Researcher: The surface our antibody Fv covers is a set of helices and an adjoining loop on a DUF4142 domain-containing protein from Rhizobium.

The target is: MVTGVAAQDRPIEKTKLKALMRGDFATATSEVAATRATSRQVKTFSELEIEEQAAVARAFGSKPGAAGLSEKHQAALQKLQAASGAEFDRMYIDGQINGHEELLGIHKSYARSGDDPMARGASMVAVTGIQSHLVMLKSIKSTLS

The starting Fv is: VH: EVQLVQSGAEVKKPGASVKVSCKASGYNFTIFSMYWVRQAPGQGLEWIGEIFTLNGNANFNEKFKSRATLTVDTSTSTAYLELSSLRSEDTAVYYCARLLIEGYWGQGTLVTVSS VL: DIQMTQSPSSLSASVGDRVTITCKASQNIGTKLAWFQQKPGKAPKGLIRSTKILESGVPSRFSGSGSGTDFTLTISSLQPEDFATYYCQQYYTTSRTFGQGTKVEIK

Computed backbone of the complex, before any changes:
């Protein structure tokens, strides 16, 4: 359950925090996948995701890892860390598809209403990047057993 | 900003154990894995293992699997390497590192094993 | 384990020289190769990840190339601060392995 942080009650600050925390989750899962995934395409996607989320974090005035993981994301990361082989690849890719669908909404909202010009610019690019990643992720998923 | 600060040098006898600490600061400790690497005098770098800092699960170089233990204390953002049944060839500088994105290394801990 | 073999083991060079170091993997690692620099008495420092991506703050005279099994680190014009030992590392598998190192010494 999310415990409220008073400084982050404003809707736009909540949107920024969601983007940063989701980005840190993507980074954490992708760091595991970069070496543990068995598919070369999964390994390649994971490293690209790490680079992209680092750039987004900096554009939002933050750093990779600074926002942290929610309890939900910690639990999901632990499940992923316990998996191996083909199951790992499927779990990672499914998680990335679900996460990208969430991030699409978050970045659309921030691009529309955000109050930080650099972060808004990053969100505008992220919307189309997420759509491209979803095509790639679904293609990779079709290659997994 | 990101810093990895390791415990001080150790001198041990063969058969003993050593525990090296690595305190992280400047980032959320549980986001990134911690790696352990050693370097014997005049030698190259040798990977020991990796620990997932969130749950404490570790992966090891087969060479060390029976003698190495990796742990974390998330409340202090500290990772630990313990190496048992020490031999003279375990004399090395032991490093912790956060790798993959903007690789950060601890300053190293010299462990000397001599009879 | 994937074996990483660097060449040469050492070299002597002058300031301004172009220096090339090679790294061979015993099997295809795609582009999952990093380069590290280590000066005497210091911890290693990341130079390059994913074969050719420079780490933050690394001068543009450093570059990396290759894929599969054959990789190269190039220093286009050697500077005094570049005299060090250089290591490649594969991270294609969880058993990250390093090359044996290449020592670059002043001539």
């Amino acid at each position: 359950m999310v415990t409220g942080v008073a400084a982050q009650d404003r809707p736009i600050e909540k949107t920024k925090l969601k983007a940063l925390m989701r980005g840190d989750f993507a980074t954490a899962t992708s760091e595991v996948a970069a070496t543990r995934a068995t598919s070369r395409q999964v390994k390649t996607f994971s490293e690209l995701e790490i680079e992209e989320q680092a750039a987004v974090a900096r554009a939002f005035g933050s750093k990779p890892g600074a926002a942290g993981l929610s309890e939900k994301h910690q639990a999901a990361l632990q499940k992923l860390q316990a998996a191996s082989g083909a199951e790992f690849d499927r779990m990672y890719i499914d998680g990335q598809i679900n996460g990208h669908e969430e991030l699409l909404g978050i970045h659309k909202s921030y691009a529309r209403s955000g109050d930080d010009p650099m972060a808004r610019g990053a969100s505008m690019v992220a919307v189309t990047g997420i759509q491209s990643h979803l095509v790639m992720l679904k293609s990779i998923k079709s290659t997994l057993s | 900003e990101v810093q990895l600060v390791q415990s001080g040098a150790e001198v041990k006898k063969p058969g003993a154990s050593v525990k090296v600490s690595c305190k992280a600061s400047g980032y959320n400790f549980t986001i990134f894995s911690m790696y352990w690497v050693r370097q014997a005098p005049g030698q190259g770098l040798e990977w020991i293992g990796e620990i997932f800092t969130l749950n404490g699960n570790a992966n090891f170089n087969e060479k060390f699997k029976s003698r190495a233990t990796l742990t974390v204390d998330t409340s202090t953002s500290t990772a630990y390497l313990e190496l048992s049944s020490l031999r003279s060839e375990d004399t090395a500088v032991y490093y912790c590192a956060r790798l993959l994105i903007e690789g950060y290394w601890g300053q190293g801990t010299l462990v000397t094993v001599s009879s | 384990d994937i074996q990483m073999t660097q060449s040469p083991s050492s070299l002597s060079a002058s300031v301004g020289d172009r220096v090339t170091i090679t790294c061979k993997a015993s099997q295809n690692i795609g582009t999952k190769l990093a380069w590290f620099q280590q000066k005497p008495g210091k911890a290693p420092k990341g130079l390059i990840r994913s074969t050719k991506i420079l780490e933050s703050g690394v001068p543009s005279r450093f570059s990396g190339s290759g894929s599969g099994t054959d990789f190269t680190l190039t220093i286009s014009s050697l500077q005094p601060e570049d005299f060090a030992t250089y290591y490649c590392q594969q991270y294609y598998t969880t058993s990250r392995t390093f090359g044996q190192g290449t020592k670059v010494e002043i001539k």

Modeller: Binder residues carry H: or L: for the heavy or light chain, target residues have no prefix, and numbering is sequential along each chain. Every structure and effect here comes from comparing computer predictions, not from measurement. Each round mutates the baseline, the best design so far.

Researcher: We begin with L:Thr94Val in CDR-L3, where the threonine rests against Thr35 and Arg36. What happens?

Modeller: Predicted binding is essentially unchanged, so threonine stays. Valine keeps the contact with Thr35 but not Arg36, suggesting that the hydroxyl contributes little.

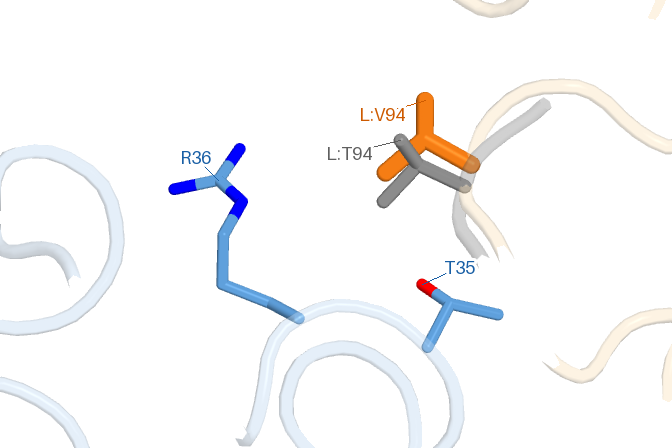
L:Thr94Val beside Thr35 and Arg36, with the old side chain gray, the new one orange and target residues blue. Throughout, dashed lines are the polar contacts of just the one model drawn; the text follows the consensus of the predictions, so the two can differ.

Researcher: What about H:Ile31Leu? This CDR-H1 isoleucine lies between helix residues Asp24 and Ala28 and loop residues Gly65, Gly68 and Leu69.

Modeller: Computed binding goes down sharply, and the mutation is dropped. The variant cannot be placed reliably on the target. Since leucine matches isoleucine in size, the position of its branch may be what matters.

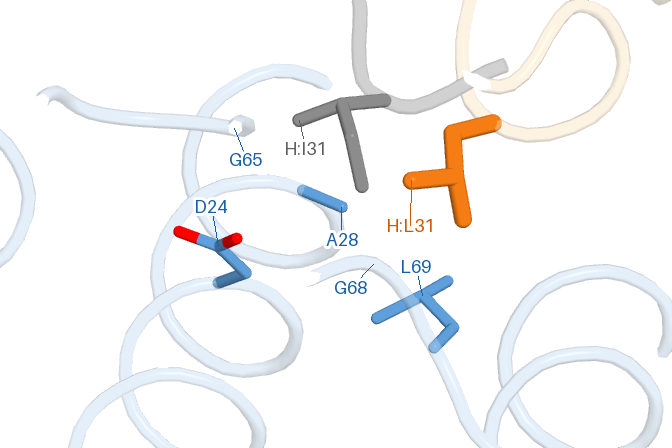
H:Ile31Leu with Asp24, Ala28, Gly65, Gly68 and Leu69.

Researcher: In CDR-H2, H:Phe52Asn replaces a ring that contacts Val32, Arg36 and Gln81. How does it fare?

Modeller: Predicted affinity decreases greatly, so phenylalanine stays. No dependable binding arrangement emerges. A small polar amide is probably a poor cover for Val32 and the hydrocarbon stretches of the other side chains.

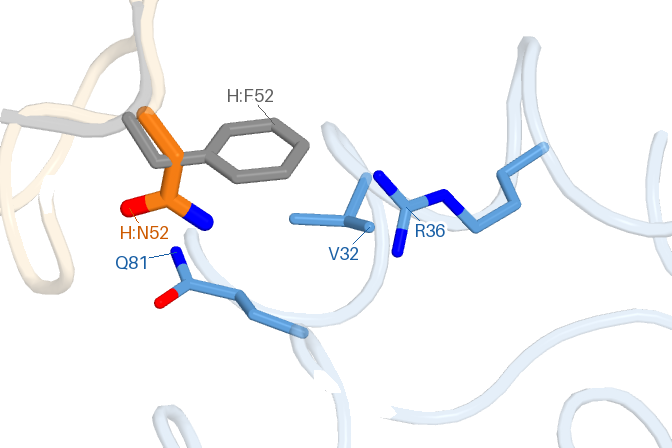
H:Phe52Asn laid onto the baseline pose, with Val32, Arg36 and Gln81.

Researcher: And L:Ile53His, where the CDR-L2 isoleucine leans on Glu51?

Modeller: Predicted binding is strongly reduced, and the baseline stands. The variant's placement is too uncertain for contacts to explain why. Possibly this spot needs nonpolar packing against the glutamate's stem more than a polar partner.

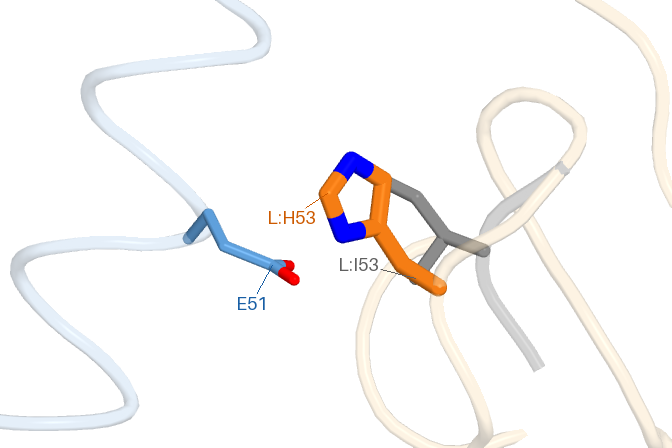
L:Ile53His next to Glu51.

Researcher: H:Asn55Ser changes a CDR-H2 residue that hydrogen-bonds to Gln81. What follows?

Modeller: Predicted affinity increases greatly, and this becomes the baseline. Serine still hydrogen-bonds to Gln81, adds a backbone hydrogen bond to it and packs against it. The shorter side chain probably lets the loop settle closer to that helix.

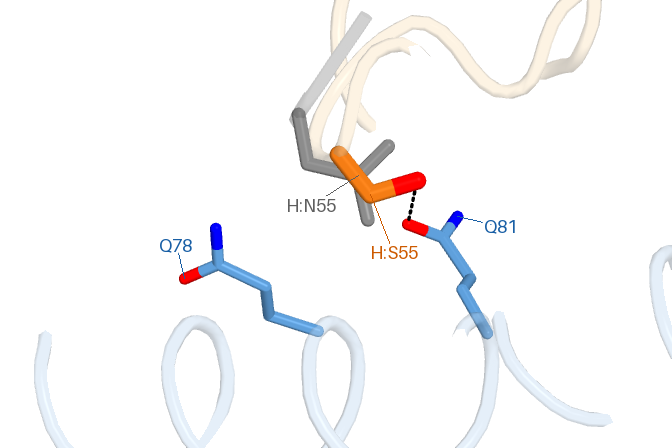
H:Asn55Ser with Gln78 and Gln81.

Researcher: Next is L:Tyr92Glu in CDR-L3. The tyrosine lies against Arg40 and Lys43, and its backbone hydrogen-bonds to Lys43.

Modeller: Computed binding stays about level, so tyrosine is retained. Glutamate keeps the backbone bond and forms a salt bridge with Arg40. Elsewhere, H:Glu50 and H:Phe52 gain contacts with Thr35, while L:Tyr91 loses its hydrogen bond to Glu47. The gains may simply offset that loss and the missing ring.

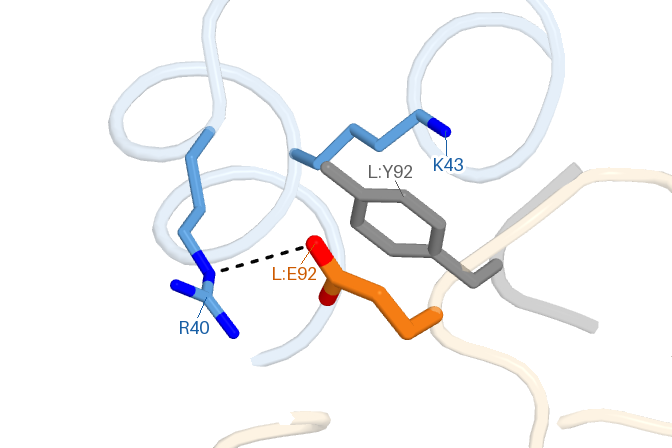
L:Tyr92Glu with Arg40 and Lys43.

Researcher: What does H:Asn57Arg do? That CDR-H2 asparagine only grazes Gln81 and Ala82.

Modeller: It is expected to reduce affinity substantially and is discarded. Arginine forms a salt bridge with Glu71, but the binder shifts. H:Asn28 loses its backbone bond with Gly65 and its packing on Gly68, and H:Ile31 leaves Asp24. The new charge pair apparently cannot repay the loosening of CDR-H1.

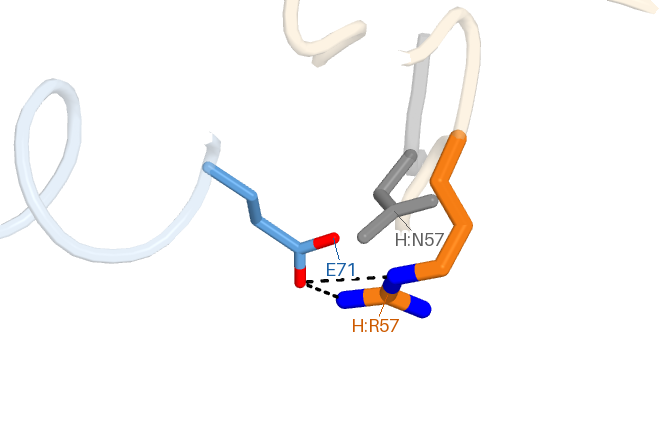
H:Asn57Arg near Glu71, with the old binder laid onto the new pose.

Researcher: H:Ile31Val returns to the isoleucine among Asp24, Ala28, Gly65, Gly68 and Leu69. What is the result?

Modeller: Predicted binding is improved, and valine joins H:Ser55 in the baseline. It touches Gly65 and Leu69, while L:Thr94 gains packing on Arg36 and H:Ser55 loses its packing on Gln81. These contacts do not readily explain the gain. Valine branches at the beta carbon like isoleucine, and may fit more comfortably because it is smaller.

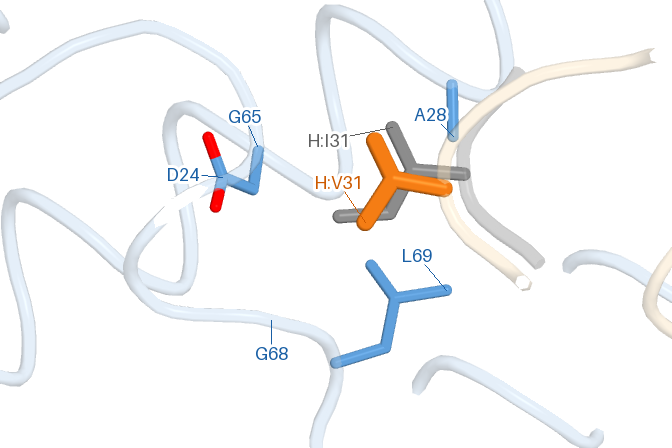
H:Ile31Val with Asp24, Ala28, Gly65, Gly68 and Leu69.

Researcher: In CDR-H3, how about H:Ile101Leu? The original side chain meets the target's Ile50.

Modeller: Predicted affinity is about the same, and the baseline is kept. The binder sits differently, however, with leucine against Thr27, Ala28, Gly65 and Leu69 and its backbone hydrogen-bonded to Glu31. This round therefore says little about how leucine would suit the original site.

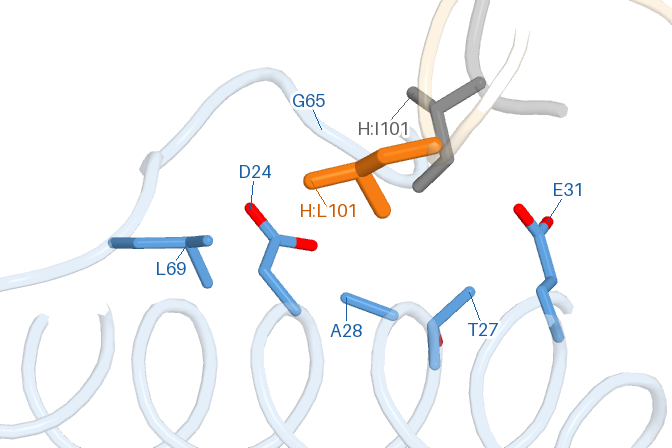
H:Ile101Leu with Asp24, Thr27, Ala28, Glu31, Gly65 and Leu69, the old binder laid onto the new pose.

Researcher: And H:Val31Phe, replacing the valine that touches Gly65 and Leu69?

Modeller: Computed binding goes down steeply, so valine remains. The ring reaches Asp24, Thr27 and Ala28 as well, H:Ile101 gains Pro64, and L:Ser50 hydrogen-bonds to Glu47. Yet H:Asn28 loses its hydrogen bonds to the backbone of Gly65 and Ala66, along with its contact with Gly68. The bulky ring likely pries that part of CDR-H1 off the target loop.

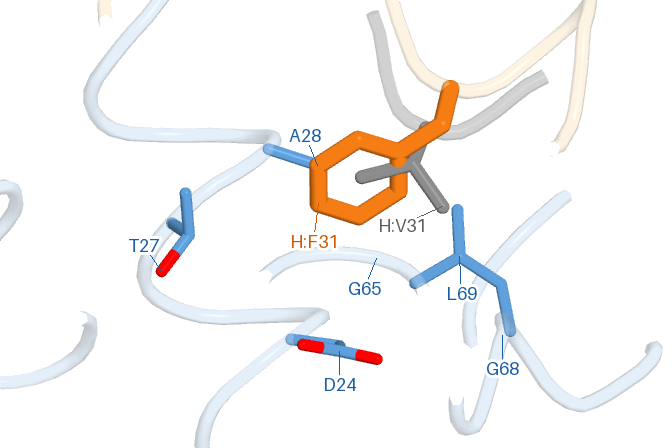
H:Val31Phe with Asp24, Thr27, Ala28, Gly65, Gly68 and Leu69.

Researcher: L:Gly30Asp adds a side chain in CDR-L1, where glycine has no consistent contact with the target. What changes?

Modeller: Computed binding goes up, and the mutation enters the baseline. Aspartate packs against Arg40, although L:Lys32 loses a hydrogen bond to the backbone of Lys43. A negative charge plausibly suits this basic patch, even though no salt bridge is modelled for it.

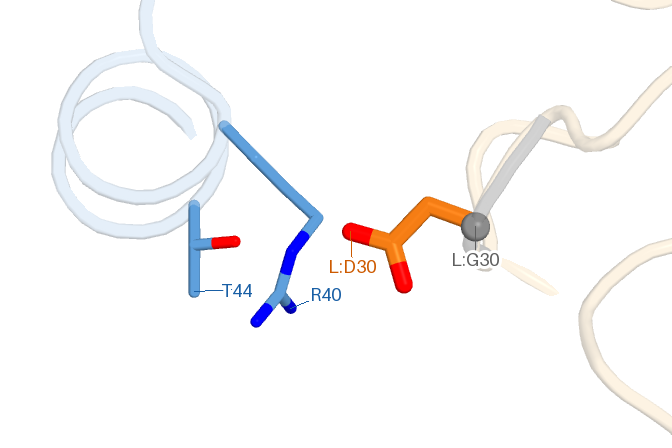
L:Gly30Asp with Arg40 and Thr44.

Researcher: What about H:Phe52Leu, at the ring covering Val32, Arg36 and Gln81?

Modeller: Predicted binding is roughly unchanged, so phenylalanine is kept. Leucine holds Arg36 and Gln81 but loses Val32. Meanwhile, H:Val31 reaches Ala28, and H:Ser33 and H:Tyr35 gain hydrogen bonds to Glu31. Taken with the asparagine round, this suggests that hydrophobic bulk matters more here than aromaticity.

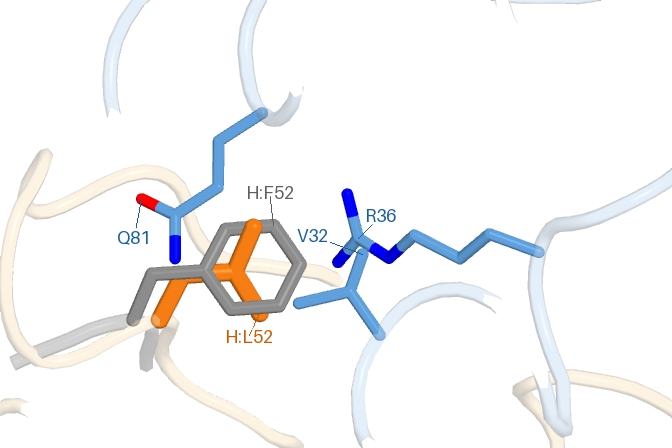
H:Phe52Leu with Val32, Arg36 and Gln81.

Researcher: H:Asn57Lys replaces the asparagine that now just brushes Gln81. How does that compare?

Modeller: Predicted affinity decreases markedly, and asparagine stays. There is no trustworthy pose to read contacts from. Since arginine also fares badly, a long cationic side chain seems unwelcome here, perhaps because Arg36 is nearby.

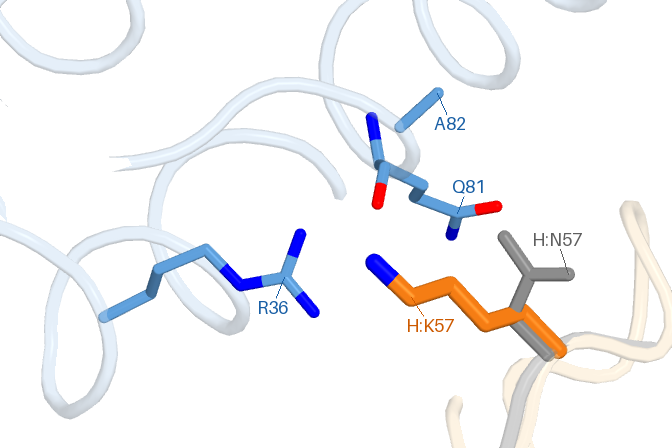
H:Asn57Lys laid onto the baseline pose, with Arg36, Gln81 and Ala82.

Researcher: And L:Lys52Asn in CDR-L2, where the lysine makes no lasting contact with the target?

Modeller: Computed binding is much the same, so the mutation is not adopted. Asparagine does not engage the target either, which probably explains the indifference. H:Ser55 gains a backbone hydrogen bond to Gln81 and L:Arg49 packs against Glu51, without evident benefit.

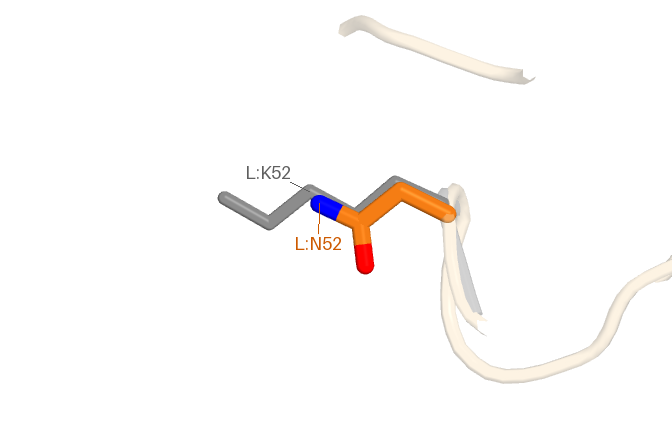
L:Lys52Asn, with no target residue close enough to be drawn.

Researcher: Which design comes out best overall?

Modeller: It is H:Ile31Val/H:Asn55Ser/L:Gly30Asp. Its predicted binding is greatly improved over the start, and its interface is modelled with confidence.

Its sequence is: VH: EVQLVQSGAEVKKPGASVKVSCKASGYNFTVFSMYWVRQAPGQGLEWIGEIFTLSGNANFNEKFKSRATLTVDTSTSTAYLELSSLRSEDTAVYYCARLLIEGYWGQGTLVTVSS VL: DIQMTQSPSSLSASVGDRVTITCKASQNIDTKLAWFQQKPGKAPKGLIRSTKILESGVPSRFSGSGSGTDFTLTISSLQPEDFATYYCQQYYTTSRTFGQGTKVEIK

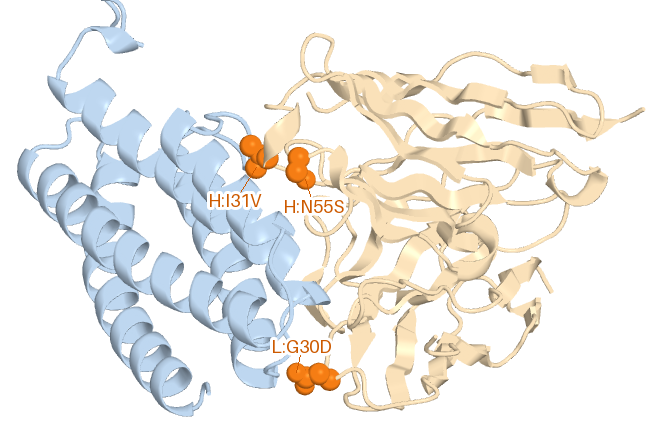
The final complex, with the target pale blue, the binder pale orange and side chains that differ from the start as orange spheres.

Researcher: So what does this target want from a binder?

Modeller: The predictions favor a CDR-H1 that lies close to the target loop. H:Asn28 hydrogen-bonds to the backbone of Gly65 and Ala66, and a small beta-branched residue, H:Val31, sits by Asp24 and Gly65 in the final model. Next to it, aromatic H:Phe32 covers Thr27, Glu31, Pro64 and Gly65, while the backbone of H:Ser33 bonds to Glu31.

In CDR-H2, they favor hydrophobic bulk at H:Phe52 and a small polar residue, H:Ser55, facing Gln81. H:Leu54 lies along Gln74, Leu77 and Gln78. In CDR-H3, nonpolar H:Leu100 and H:Ile101 cover Ile50, and H:Glu102 pairs with Arg58, though only H:Ile101 is varied in that loop.

The light chain largely complements the target's charges, with acidic L:Asp30 beside Arg40, L:Lys32 paired with Glu47 and framework L:Arg49 paired with Glu51. L:Tyr91 and L:Tyr92 hold Glu47 and Lys43 respectively, and nonpolar L:Ile53 rests on Glu51.

The predictions disfavor leucine or phenylalanine in place of H:Val31, asparagine for H:Phe52, histidine for L:Ile53 and long positive side chains for H:Asn57. An added salt bridge or extra packing appears to be a poor trade when it costs H:Asn28 its hold on the target loop.